# Residue replacements in a nanobody against a LOG family protein

The starting design is a 113-residue nanobody that adopts no reliable modelled position on its target, a LOG family protein from Staphylococcaceae. All structures and outcomes here come from prediction rather than measurement.

Target sequence: MELGQACIALPGGPGTLEEITEVISWTGVGKNDSPCIFYNINSYYHPMENMYDDMVKNGFLTITDREKTLFSNSLDSIEEFISNYEKPVVRSYK

Starting design: QVQLQESGGGLVQAGGSLRLSCAASGNSDLFYSLGWYRQAPGKEREFVAAITRRGYTDYADSVKGRFTISRDNAKNTVYLQMNSLKPEDTAVYYCASYQNPYWGQGTQVTVSS

Numbering is sequential along each chain and follows no antibody scheme. Residues belong to the binder unless marked as the target's.

## Trial 1: Thr52 to Ile, Asp58 to Gly

Neither CDR2 residue has assignable contacts. Against the starting design, predicted binding is about a tie. Ile52 rests against target Asp53 and Ile63, and Gly58 grazes the latter, but neither replacement is kept.

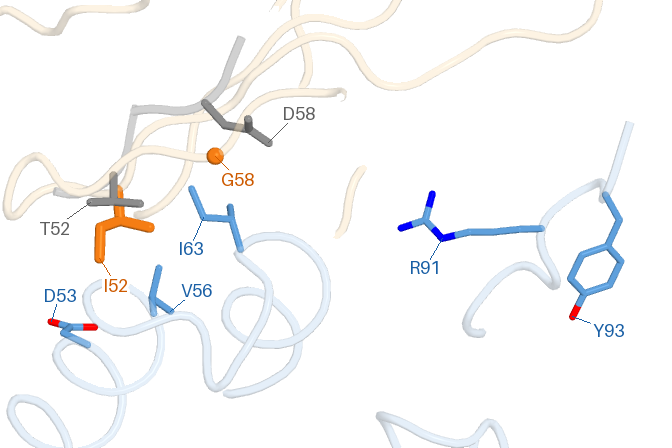
Thr52 to Ile and Asp58 to Gly (old side chains gray, new orange) near target Asp53 and Ile63 (blue). Here and below, any dashes link polar atoms that lie close in one sampled model; the text counts only contacts that most of the models share.

## Trial 2: Tyr32 to Trp, Ala50 to Asp, Thr52 to Gly

Tyr32 in CDR1 and the two CDR2 residues lack defined partners. This variant is predicted to bind worse. It also has no reliable placement, so contacts cannot explain the loss.

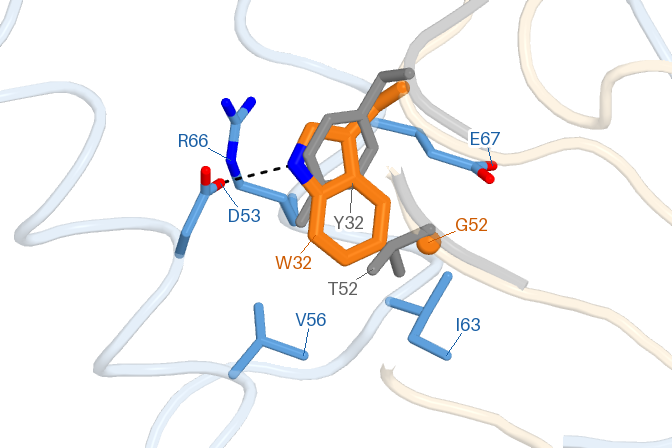
Tyr32 to Trp and Thr52 to Gly near target Asp53 and Ile63.

## Trial 3: Tyr32 to Trp, Tyr56 to Asp

Neither tyrosine has defined contacts. Here the replacements raise predicted binding, and the variant becomes the current lead. Trp32 hydrogen-bonds to target Asp53 and lies against target Val56, Ile63, Arg66 and Glu67, while Asp56 in CDR2 meets target Lys57. A broad ring on these helical residues and an acid beside a lysine may both help, though neither is tested alone.

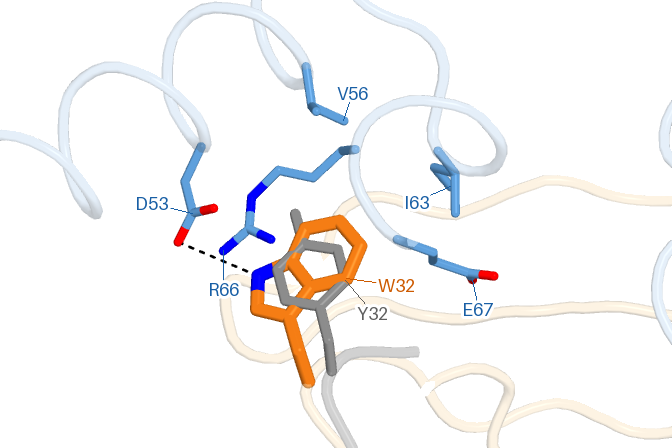
Tyr32 to Trp near target Asp53, Arg66 and Glu67.

## Trial 4: Leu30 to Ile, Gln99 to Leu

Leu30 in CDR1 touches target Leu70, Ser77, Glu80 and Phe81; Gln99 in CDR3 touches target Glu67 and Phe81. Modelling suggests a large loss of affinity. The placement becomes uncertain, perhaps because two contacts with target Phe81 change at once.

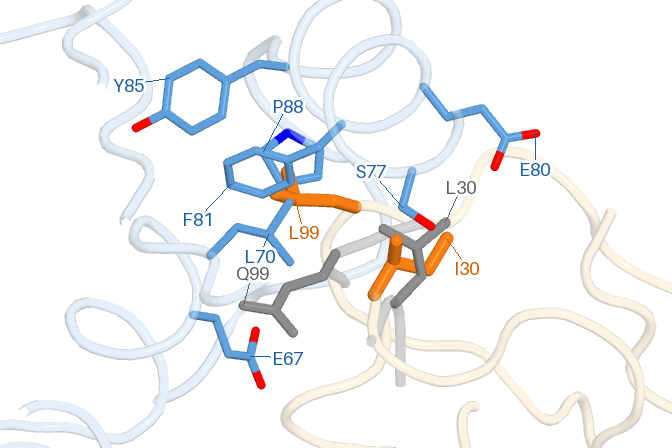
Leu30 to Ile and Gln99 to Leu, overlaid on the earlier pose, near target Phe81.

## Trial 5: Asp29 to Glu, Gln99 to Leu, Asn100 to Leu

Asp29 in CDR1 hydrogen-bonds to target Ser72, Gln99 touches target Glu67 and Phe81, and Asn100 grazes target Asn84. The predicted advantage goes to the current lead. Glu29 adds a hydrogen bond to target Ser77 and both leucines find partners, but Leu30 loses that serine. The longer acid may shift CDR1.

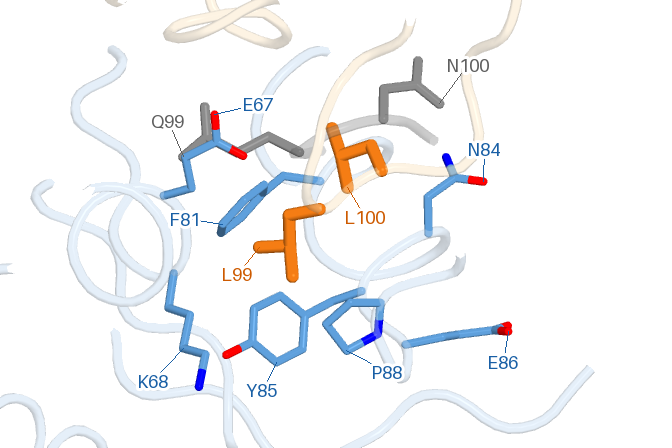
Gln99 to Leu and Asn100 to Leu near target Lys68 and Asn84, with the old binder overlaid on the new pose.

## Trial 6: Asn27 to Phe, Asp56 to Asn, Tyr59 to Phe

Asn27 hydrogen-bonds to target Ser77, Asp56 meets target Lys57, and Tyr59 has no stable partner. This variant is predicted to bind far worse. No reliable pose remains, possibly because a CDR1 hydrogen bond and a CDR2 charge are removed.

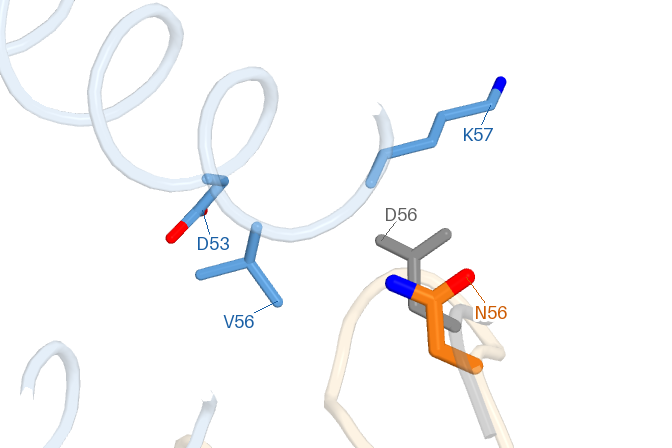
Asp56 to Asn near target Val56 and Lys57.

## Trial 7: Ser33 to Ala, Arg54 to Trp, Pro101 to Asp

Ser33 hydrogen-bonds to target Glu67, Arg54 forms a salt bridge with target Asp54, and Pro101 touches target Asn84. Here the replacements sharply lower predicted binding. The pose is unresolved, plausibly because alanine cannot supply that hydrogen bond, nor tryptophan the charge.

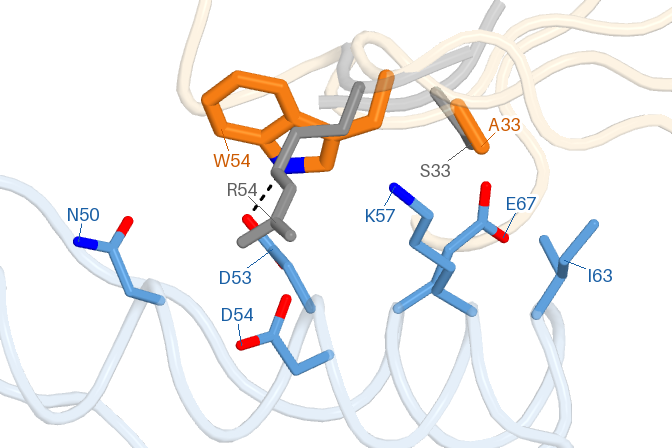
Arg54 to Trp and Ser33 to Ala near target Asp54 and Glu67.

## Trial 8: Asp56 to Glu, Tyr59 to Trp, Tyr98 to Lys

Asp56 meets target Lys57, Tyr59 has no stable partner, and Tyr98 touches target Glu67 and hydrogen-bonds to target Arg91. Modelling suggests roughly retained affinity, so the lead stands. Glu56 reaches target Val56 and Lys57, Trp59 stays free, and Lys98 touches target Glu67. Preserving the charge at 56 may explain the tolerance.

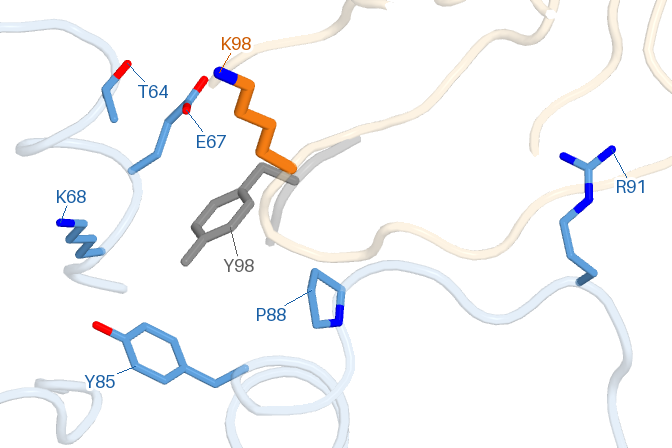
Tyr98 to Lys near target Glu67 and Arg91.

## Trial 9: Arg54 to Tyr, Asp56 to Ser, Asp58 to Trp

Arg54 pairs with target Asp54, Asp56 meets target Lys57, and Asp58 grazes target Ile63 and Tyr93. The current lead has a large predicted advantage. The variant lacks a dependable pose, perhaps because CDR2 loses charges that complement the target helix.

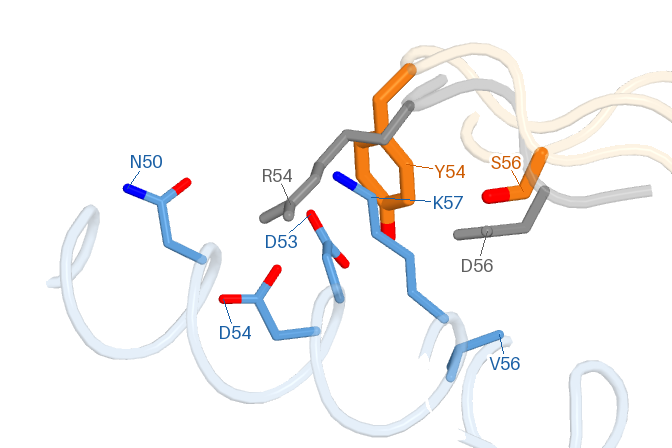
Arg54 to Tyr and Asp56 to Ser near target Asp54 and Lys57.

## Trial 10: Gln99 to Leu, Asn100 to Leu, Pro101 to Gly

Gln99 touches target Glu67 and Phe81, while Asn100 and Pro101 sit by target Asn84. This variant is predicted to bind better and becomes the current lead. Leu99 lies against target Glu67, Lys68 and Tyr85 and forms a backbone hydrogen bond with target Glu86. Leu100 covers target Phe81 and Asn84. Both leucines appear in trial 5, so the difference probably reflects keeping Asp29, a more flexible backbone at Gly101, or both.

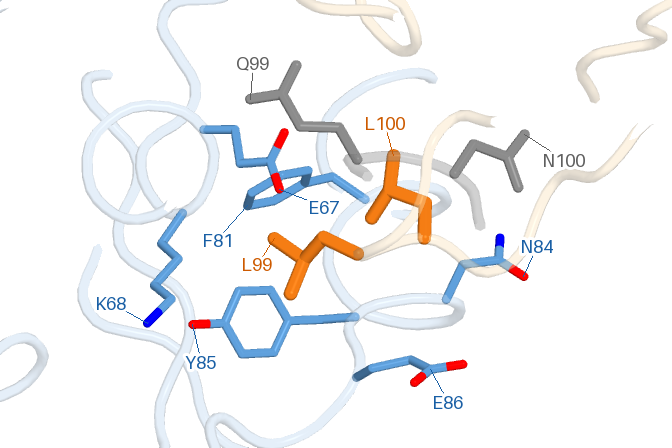
Gln99 to Leu and Asn100 to Leu near target Phe81 and Tyr85, with the old binder overlaid on the new pose.

## Trial 11: Leu30 to Ile, Thr52 to Ser

Leu30 touches target Glu80 and Phe81, and Thr52 touches target Ile63. Here the replacements greatly lower predicted binding. Ile30 keeps those partners and adds target Ser77, but Ser52 loses contact and Asp56 leaves target Lys57, suggesting a loosened CDR2.

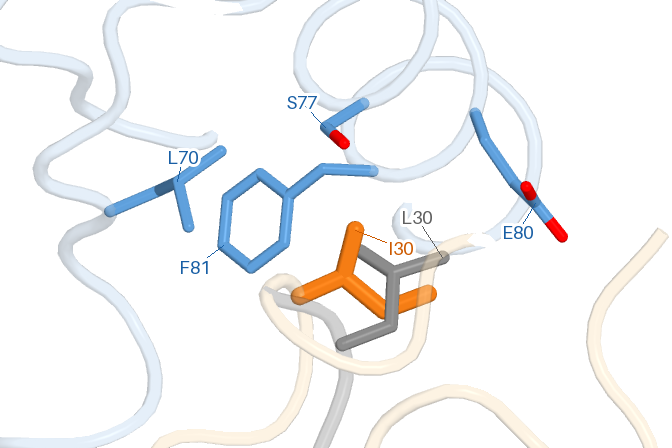
Leu30 to Ile near target Glu80 and Phe81.

## Trial 12: Leu30 to Ile, Ser33 to Ala

Leu30 rests on target Glu80 and Phe81, and Ser33 hydrogen-bonds to target Glu67. Modelling suggests much weaker affinity. No reliable pose survives; the missing hydroxyl or isoleucine's branching near the backbone could be responsible.

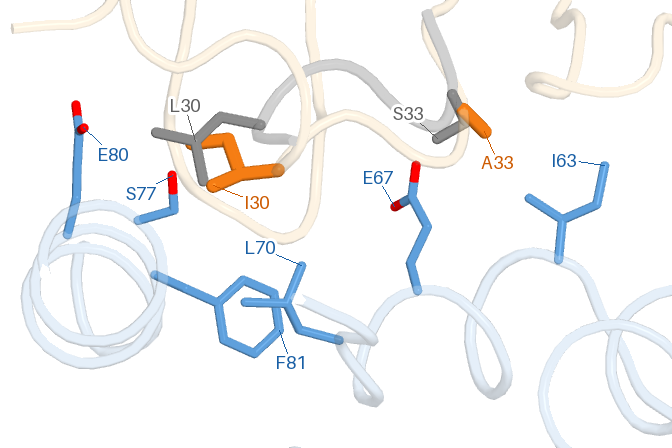
Leu30 to Ile and Ser33 to Ala near target Glu67 and Phe81.

## Trial 13: Phe31 to Ile, Tyr98 to Lys

Phe31 in CDR1 has no stable partner, and Tyr98 in CDR3 only grazes target Glu86. The predicted advantage goes to the variant, which becomes the current lead. Neither new residue touches the target consistently, so contacts leave the gain unexplained.

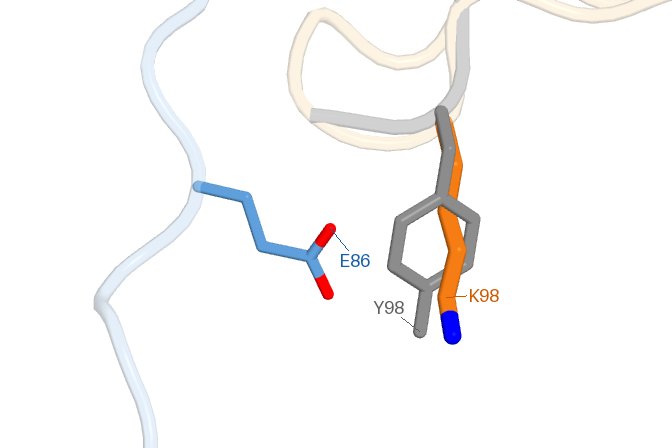
Tyr98 to Lys near target Glu86.

## Trial 14: Trp32 to Tyr, Tyr102 to Phe

Trp32 lies against target Arg66 and Glu67, and Tyr102 hydrogen-bonds to target Glu80 and Asn84. This variant is predicted to bind worse. Tyr32 keeps those neighbours and bonds to target Asp53, but Phe102 loses both hydrogen bonds, and Asp29 loses its bond to target Ser72. The smaller ring at 32 or the lost bonds may contribute.

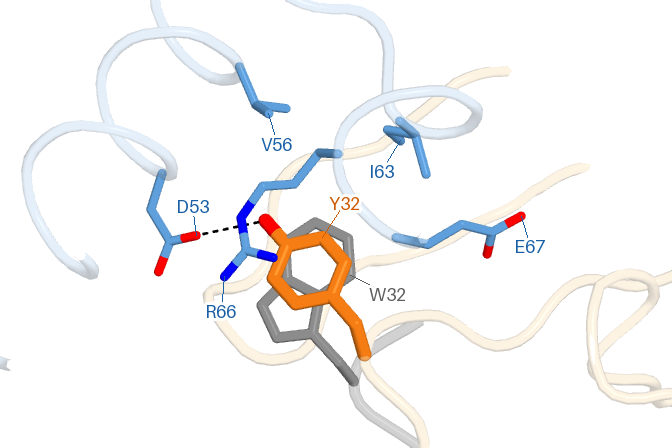
Trp32 to Tyr near target Asp53, Arg66 and Glu67.

## Trial 15: Leu30 to Ile, Thr52 to Ser

Leu30 still touches target Glu80 and Phe81, and Thr52 target Ile63. Here predicted binding holds about steady, and the lead stands. Ile30 adds target Leu70 and Ser77, Ser52 grazes target Ile63, and Asp29 loses its hydrogen bonds. The contrast with trial 11 suggests that this pair's cost depends on the surrounding sequence.

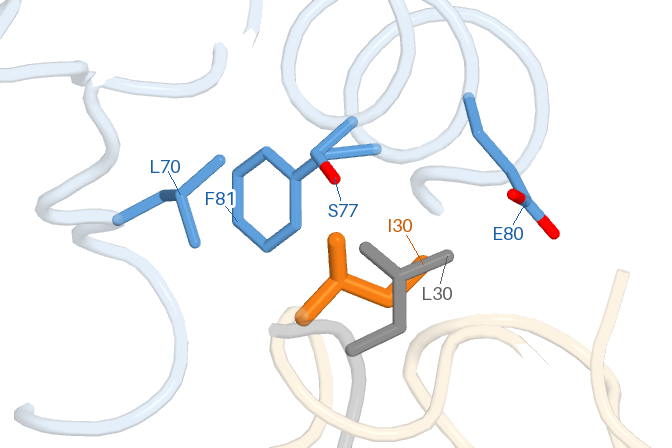
Leu30 to Ile near target Leu70 and Phe81.

## Trial 16: Asp29 to Glu, Asp56 to Gly

Asp29 hydrogen-bonds to target Ser72 and Ser77, and Asp56 touches target Val56 and Lys57. Modelling suggests a large loss of affinity. Glu29 keeps both bonds, whereas Gly56 merely brushes target Ile63. Losing the acid beside target Lys57 is a plausible cause, though Glu29 may contribute.

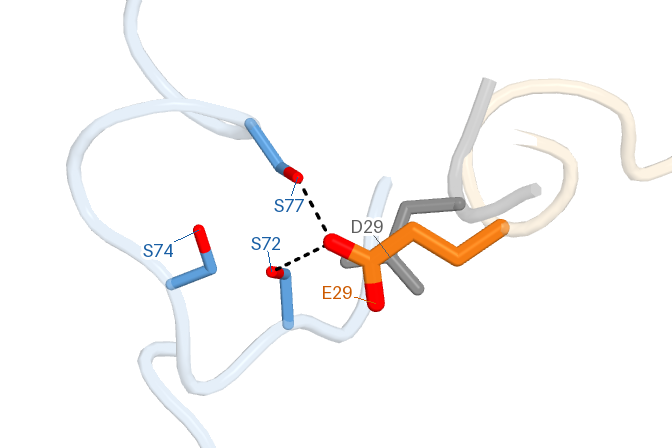
Asp29 to Glu near target Ser72 and Ser77.

## Trial 17: Asp29 to Glu, Trp32 to Tyr, Leu100 to Thr

Asp29 bonds to target Ser72 and Ser77, Trp32 touches target Arg66 and Glu67, and Leu100 covers target Phe81 and Asn84. Predicted binding strongly favors the current lead. Glu29 and Tyr32 keep those partners, but Thr100 retains only target Phe81. Reduced nonpolar surface at 32 and 100 may matter.

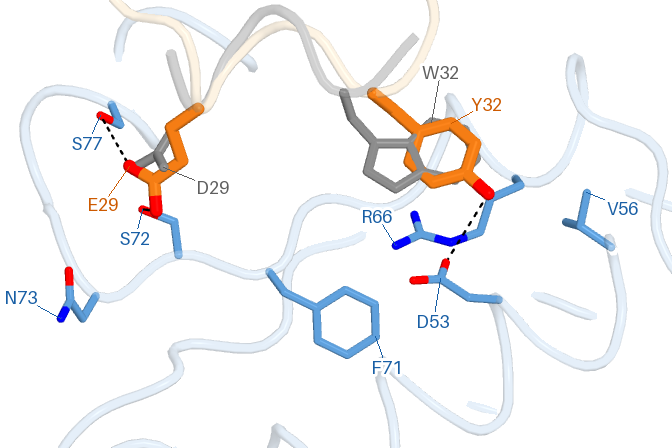
Asp29 to Glu and Trp32 to Tyr near target Arg66, Ser72 and Ser77.

## Trial 18: Thr57 to Gln, Tyr102 to Phe

Thr57 grazes target Ile63, and Tyr102 hydrogen-bonds to target Glu80 and Asn84. Modelling suggests roughly unchanged affinity, and the lead stands. Gln57 remains peripheral, Phe102 rests on target Asn84, and Asn27 gains a bond to target Glu80. The hydroxyl at 102 seems dispensable here, which points toward Tyr32 as the liability in trial 14.

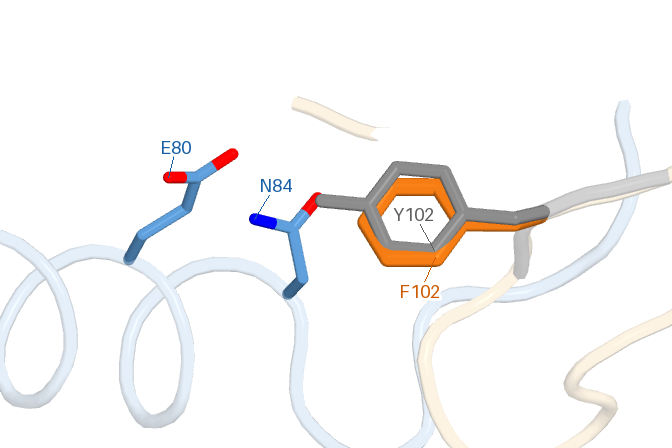
Tyr102 to Phe near target Glu80 and Asn84.

## The final design and what the predictions favor

The best design, from trial 13, carries Phe31 to Ile, Tyr32 to Trp, Tyr56 to Asp, Tyr98 to Lys, Gln99 to Leu, Asn100 to Leu and Pro101 to Gly. It is predicted to bind far better than the start, with moderate confidence in its interface.

Final design: QVQLQESGGGLVQAGGSLRLSCAASGNSDLIWSLGWYRQAPGKEREFVAAITRRGDTDYADSVKGRFTISRDNAKNTVYLQMNSLKPEDTAVYYCASKLLGYWGQGTQVTVSS

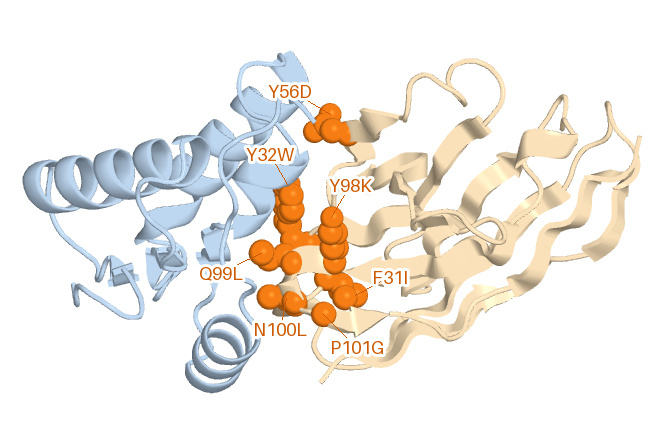
The final complex, with the target pale blue, the binder pale orange and replaced side chains as orange spheres.

The predictions favor a large aromatic at 32 against target Arg66 and Glu67, and leucines at 30, 99 and 100 around target Phe81 and Tyr85, accompanied by Gly101. Short polar side chains supply hydrogen bonds: Asn27 and Asp29 to the target's Ser72 and Ser77 patch, and Ser33 to target Glu67. In CDR2, the favored arrangement places Thr52 on target Ile63, Arg54 opposite target Asp54, and an acid at 56 beside target Lys57.

Because replacements always come in groups, individual preferences remain inferences. The predictions argue against removing the charge at 54 or 56, deleting the Ser33 hydroxyl, shrinking Trp32 or lengthening Asp29, and variants with isoleucine at 30 at best tie.